Substitutions in an antibody Fv against a Clostridium DUF3139 protein

Target, a DUF3139 domain-containing protein from Clostridium: MKIFQKKYIFITIFILLAFNNIFLRYRIFSIGDQKEREQILSSTIWKLHKEGYDAKEIKNITVQYNALKGGLLPYEVLVVFSTNPSRAYLYSWVDVHKKGKEVERIGECASNF

Starting Fv, numbered sequentially along each chain: VH: QVQLQQSGPELVKPGASVKMSCKASGYTFTRYNIGWVKQRTGQGLEWIGEIDPGNGNTYYNEKFKDKATLTADKSSNTAYMQLSSLTSEDSAVYFCAREGNLPLGGFAYWGQGTTVTVSS VL: DIELTQSPASLSASVGETVTITCRASGNANKHLAWYQQKQGKSPQLLVYKASTLADGVPSRFSGSGSGTQYSLKINSLQPEDFGSYYCQHPNGDNTITFGGGTKLEIK

Nothing was measured at the bench; every structure and effect below is a computational prediction.

Variant 1, heavy Y32→R + heavy N101→D, had a strongly favorable predicted effect on binding. In CDR-H1, heavy Y32 had rested against target R105. The arginine kept that contact and added a hydrogen bond to the same residue's backbone, which may have outweighed the closeness of two positive charges. Heavy 101, in CDR-H3, only grazed target R105 before and after. Neither substitution was tested alone, and both passed into the new parent.

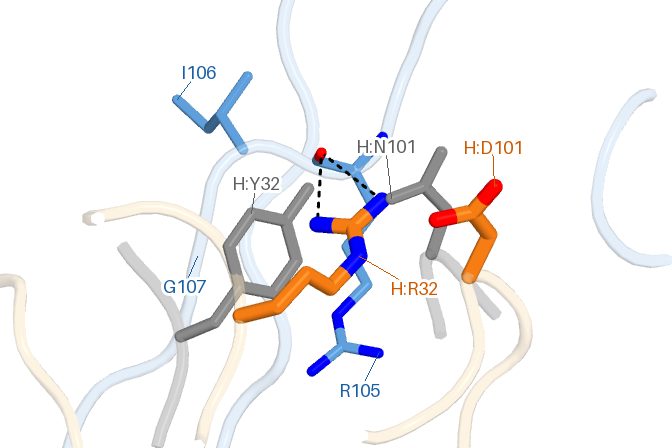
Heavy Y32→R + heavy N101→D, with old side chains gray, new ones orange, and target R105, I106 and G107 blue. These views use one predicted model apiece and draw its polar contacts as dashes; the description keeps to bonds found in a majority of the models.

I called variant 2, heavy R31→W + light K50→W, a big loser for predicted binding. Heavy R31 had formed a salt bridge with target E104, and light K50 another with target E57. Both disappeared, and the Fv settled in a different pose, with heavy W31 against target N84 and R87 and light W50 against target E51 and Y53. The charge pairs may have helped orient the parent, which was retained.

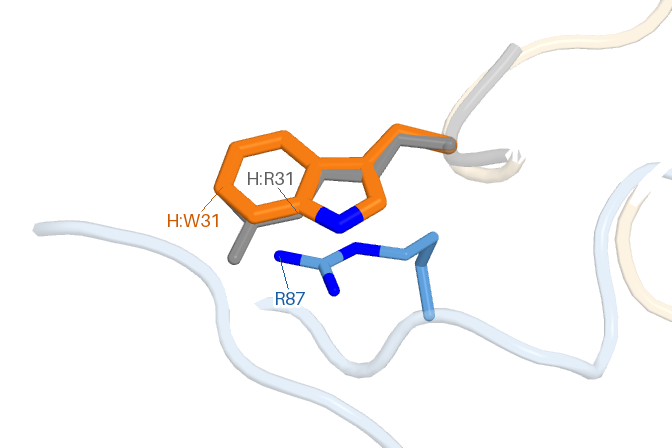
Heavy R31→W beside target R87, with the old binder laid onto the new pose.

With heavy R31→N + heavy R32→Y, variant 3 was expected to recognize the target far less well. It removed the arginines that had engaged target E104, R105 and I106. No reliable complex emerged, so the replacements' contacts could not be read. The parent stayed.

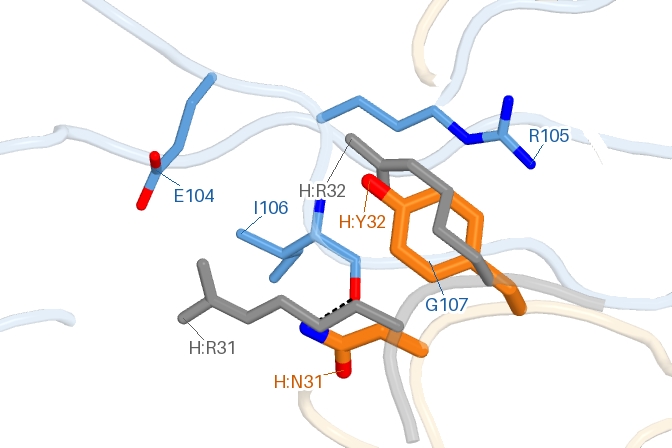
Heavy R31→N + heavy R32→Y with target E104, R105, I106 and G107.

Variant 4, heavy R32→Y + light N95→T, was computed to be strongly unfavorable for binding and was dropped. The tyrosine still lay against target R105 but lacked the backbone hydrogen bond. In CDR-L3, light N95 had hydrogen-bonded to target N84 and S86, whereas threonine found no consistent partner. Polar contacts were lost on both chains, and either loss could have mattered.

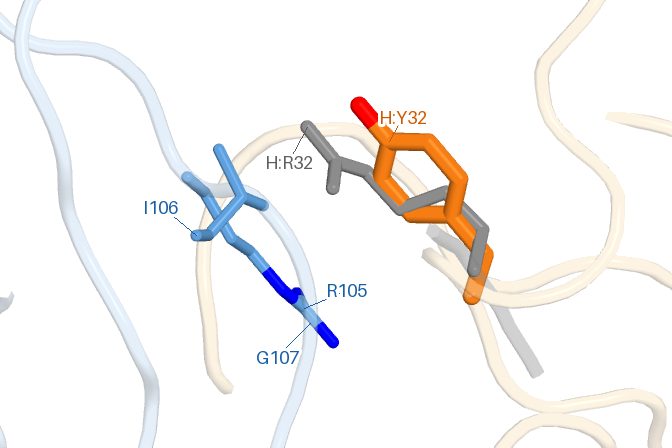
Heavy R32→Y with target R105, I106 and G107.

I marked variant 5, heavy R31→V + heavy E99→W + light N95→H, a loser by a wide margin in predicted binding. It replaced the salt-bridge partners of target E104 and R105, along with the asparagine bonded to target N84 and S86. The Fv could not be placed with confidence, and the cost could not be divided among the substitutions. None was kept.

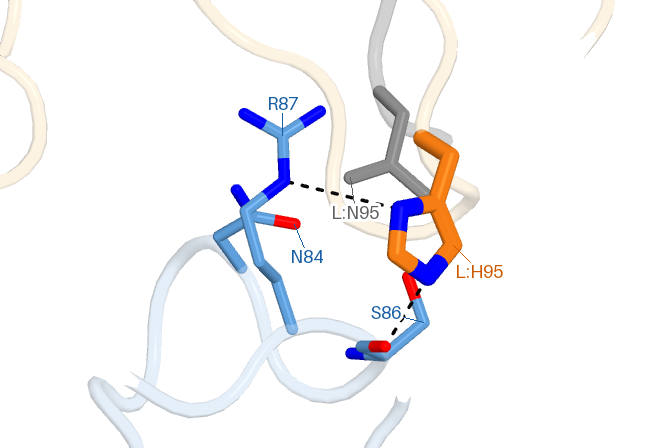
Light N95→H with target N84, S86 and R87.

With light N95→F alone, in variant 6, recognition was predicted to deteriorate. The ring traded hydrogen bonds to target N84 and S86 for packing against target R87 and A110. New backbone hydrogen bonds, from heavy D101 to target R105 and light G93 to target S86, did not compensate. This suggested that the target's polar loop suited an amide better than a bulky hydrophobe. The parent was unchanged.

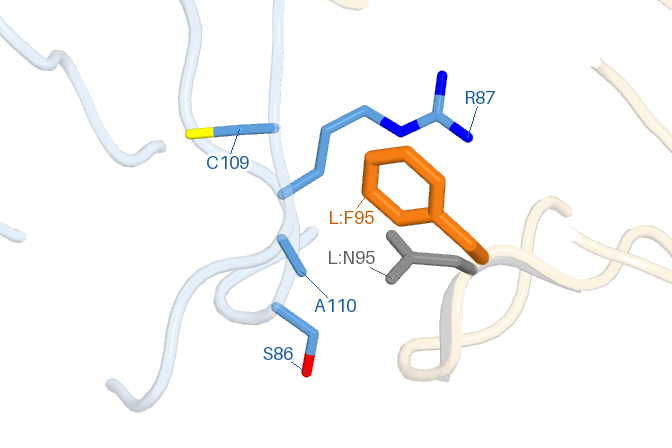
Light N95→F with target S86, R87, C109 and A110, the old binder laid onto the new pose.

Variant 7, heavy N33→Y + light K50→H + light N92→Q, had an unfavorable modelled effect on binding and was set aside. Heavy 33 exchanged its hydrogen bond to target E108 for packing against target R87 and E108. Light H50 hydrogen-bonded to target Y53 but lacked the lysine's salt bridge to target E57 and its bond to the target G52 backbone. Light 92 remained peripheral. The lost polar contacts at the first two sites were plausible causes.

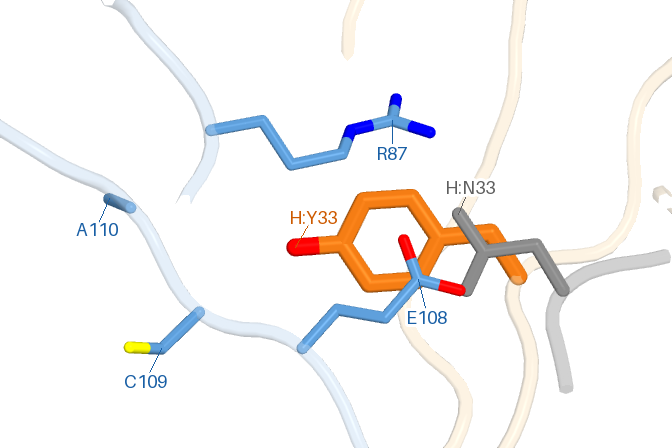
Heavy N33→Y with target R87, E108, C109 and A110.

I judged variant 8, heavy E99→L + heavy L102→M + light G93→R, a severe loser for predicted binding. In the parent, heavy E99 paired with target R105, heavy L102 leaned on target E51, and light G93 skimmed the target loop from T83 to S86. Losing the charge pair or crowding that loop might have been responsible, but the pose was too uncertain to tell. The parent stood.

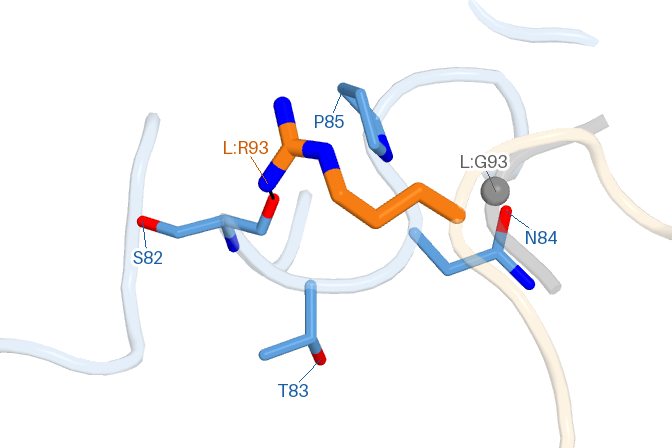
Light G93→R with target S82, T83, N84 and P85.

With heavy R32→Y + heavy D52→F + light N95→T, variant 9 was expected to recognize the target about as well as the parent, which it did not replace. Heavy Y32 and light T95 lost the same hydrogen bonds as in variant 4, so heavy D52→F, the only difference, accounted for the recovery. In CDR-H2, the aspartate had sat near the similarly negative target E108. Phenylalanine instead lay against target G107 and E108, while heavy N55 and Y59 gained hydrogen bonds to that glutamate. Relief of repulsion was a likely contributor.

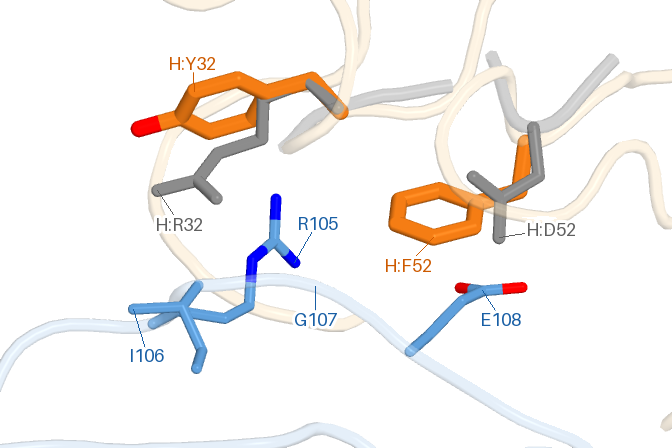
Heavy R32→Y + heavy D52→F with target R105, I106, G107 and E108.

Variant 10, heavy R31→N, was unfavorable for predicted binding and was not kept. Asparagine still touched target I106 but lost the salt bridge to target E104, apparently offering nothing in exchange. Variant 3 had fallen further with heavy R32→Y added, which supported a contribution from heavy R32.

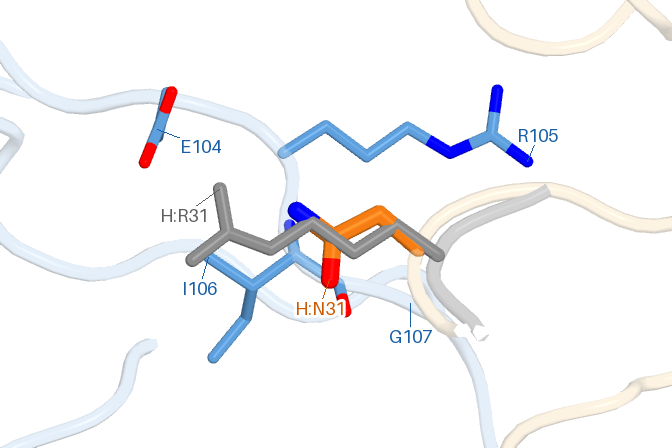
Heavy R31→N with target E104, R105, I106 and G107.

I called variant 11, heavy D52→N, a winner for predicted binding. An acid beside target E108 became a neutral amide of similar size, which hydrogen-bonded to both the glutamate's side chain and its backbone. Heavy Y59 also gained a bond to target E108, and heavy E99 no longer sat close to it. Repulsion seemed to have given way to attraction. This variant became the parent.

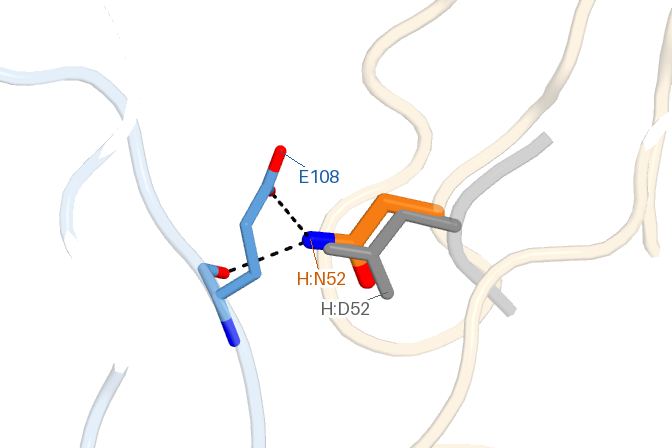
Heavy D52→N beside target E108.

With heavy E99→L, in variant 12, recognition was predicted to deteriorate sharply. The salt bridge to target R105 vanished, and leucine only brushed target R87 and E108. Heavy N52 and Y59 also lost hydrogen bonds to target E108. I inferred that heavy E99 anchored CDR-H3 and helped hold the neighboring contacts in place. The parent kept its glutamate.

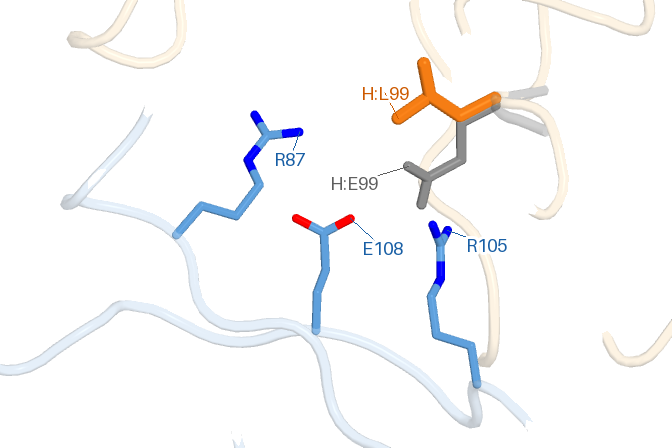
Heavy E99→L with target R87, R105 and E108.

Variant 13, heavy N52→F, was roughly neutral for computed binding, so the parent stayed. Packing against target G107 and E108 replaced the asparagine's hydrogen bonds, and some light-chain contacts shifted. That such different side chains performed alike suggested that removing the negative charge mattered more than any particular bond.

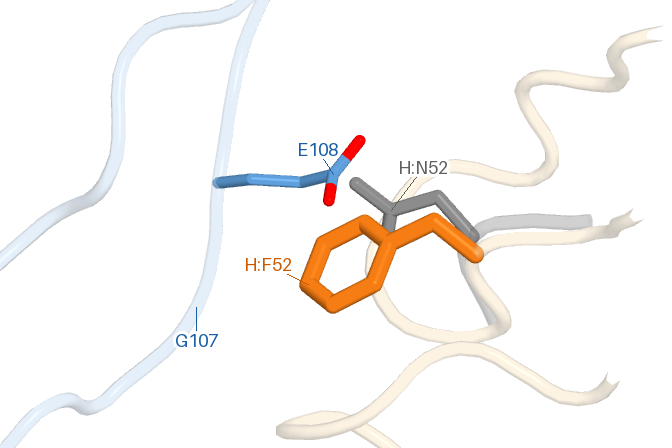
Heavy N52→F with target G107 and E108.

I rated variant 14, heavy R31→Y + heavy N52→V + heavy L102→S, a winner for modelled binding. Heavy Y31 kept contact with target I106 without the salt bridge to target E104. Heavy V52 rested against target E108 instead of hydrogen-bonding to it, and heavy S102 largely let go of target E51. New hydrogen bonds joined heavy N55 to the target E108 backbone and the heavy D101 backbone to target R105, while the losses included light K50's salt bridge with target E57. These mixed changes did not clearly explain the gain. All three substitutions entered the parent together.

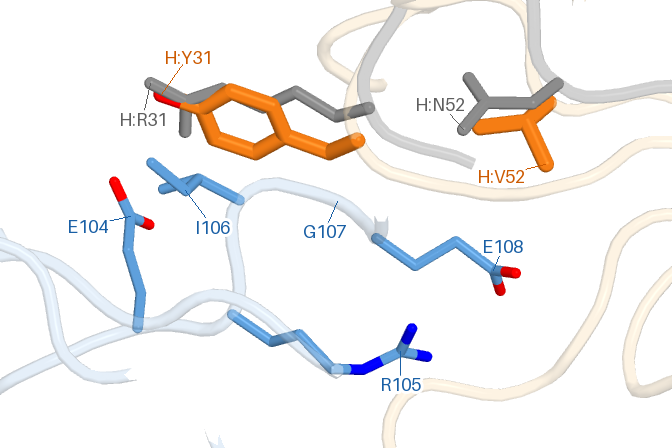
Heavy R31→Y + heavy N52→V with target E104, R105, I106, G107 and E108.

With heavy Y31→H + heavy L104→A, variant 15 was expected to recognize the target less well and was dropped. Histidine still contacted target I106, but alanine gave up the leucine's packing against target F81 and T83 and scarcely reached target Y53. Light K50 regained its salt bridge without rescuing the variant. The lost packing was the more visible explanation, although neither substitution was isolated.

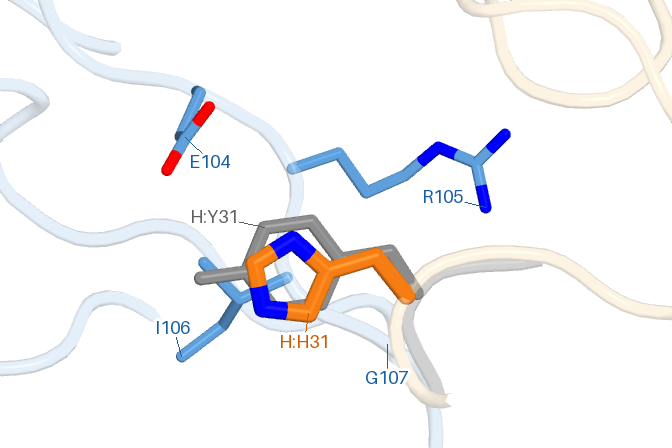
Heavy Y31→H with target E104, R105, I106 and G107.

The best design overall was variant 14, with a confidently modelled interface and far better predicted binding than the start. It carried heavy R31→Y + Y32→R + D52→V + N101→D + L102→S and an unchanged light chain.

Final sequence: VH: QVQLQQSGPELVKPGASVKMSCKASGYTFTYRNIGWVKQRTGQGLEWIGEIVPGNGNTYYNEKFKDKATLTADKSSNTAYMQLSSLTSEDSAVYFCAREGDSPLGGFAYWGQGTTVTVSS VL: DIELTQSPASLSASVGETVTITCRASGNANKHLAWYQQKQGKSPQLLVYKASTLADGVPSRFSGSGSGTQYSLKINSLQPEDFGSYYCQHPNGDNTITFGGGTKLEIK

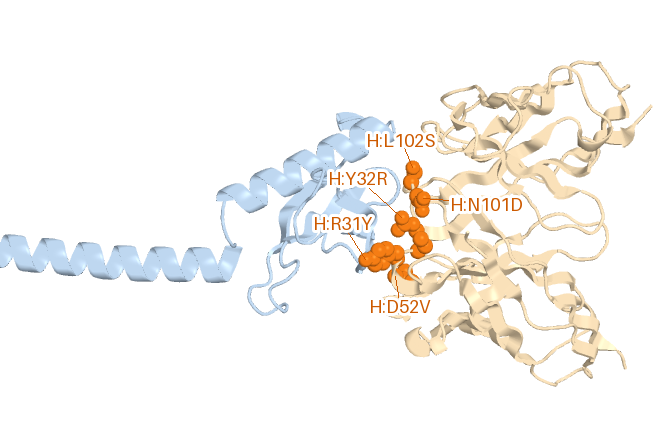
The final complex, with the target pale blue, the binder pale orange, and side chains that differ from the start as orange spheres.

The predictions favored a binder that gripped the target strand from R105 to E108. The best-supported features were an acid at heavy 99 for target R105, arginine at heavy 32 for that residue's backbone, and an uncharged side chain at heavy 52 beside target E108, where asparagine, phenylalanine and valine all served. Heavy N33 and N55 supplied further hydrogen bonds to target E108. The leading designs placed a large residue, arginine or tyrosine, at heavy 31 against target I106.

Elsewhere, the predictions favored asparagine at light 95 for the target loop around S86 and, less certainly, leucine at heavy 104 against target F81 and lysine at light 50 beside target Y53. Heavy P103 among the target's aromatic residues, heavy E50 at target R87 and light H32 at target E57 and T83 also formed part of the interface but were never varied. The choices to avoid were an acid at heavy 52, a hydrophobe at heavy 99, asparagine at heavy 31 and a bulky ring at light 95.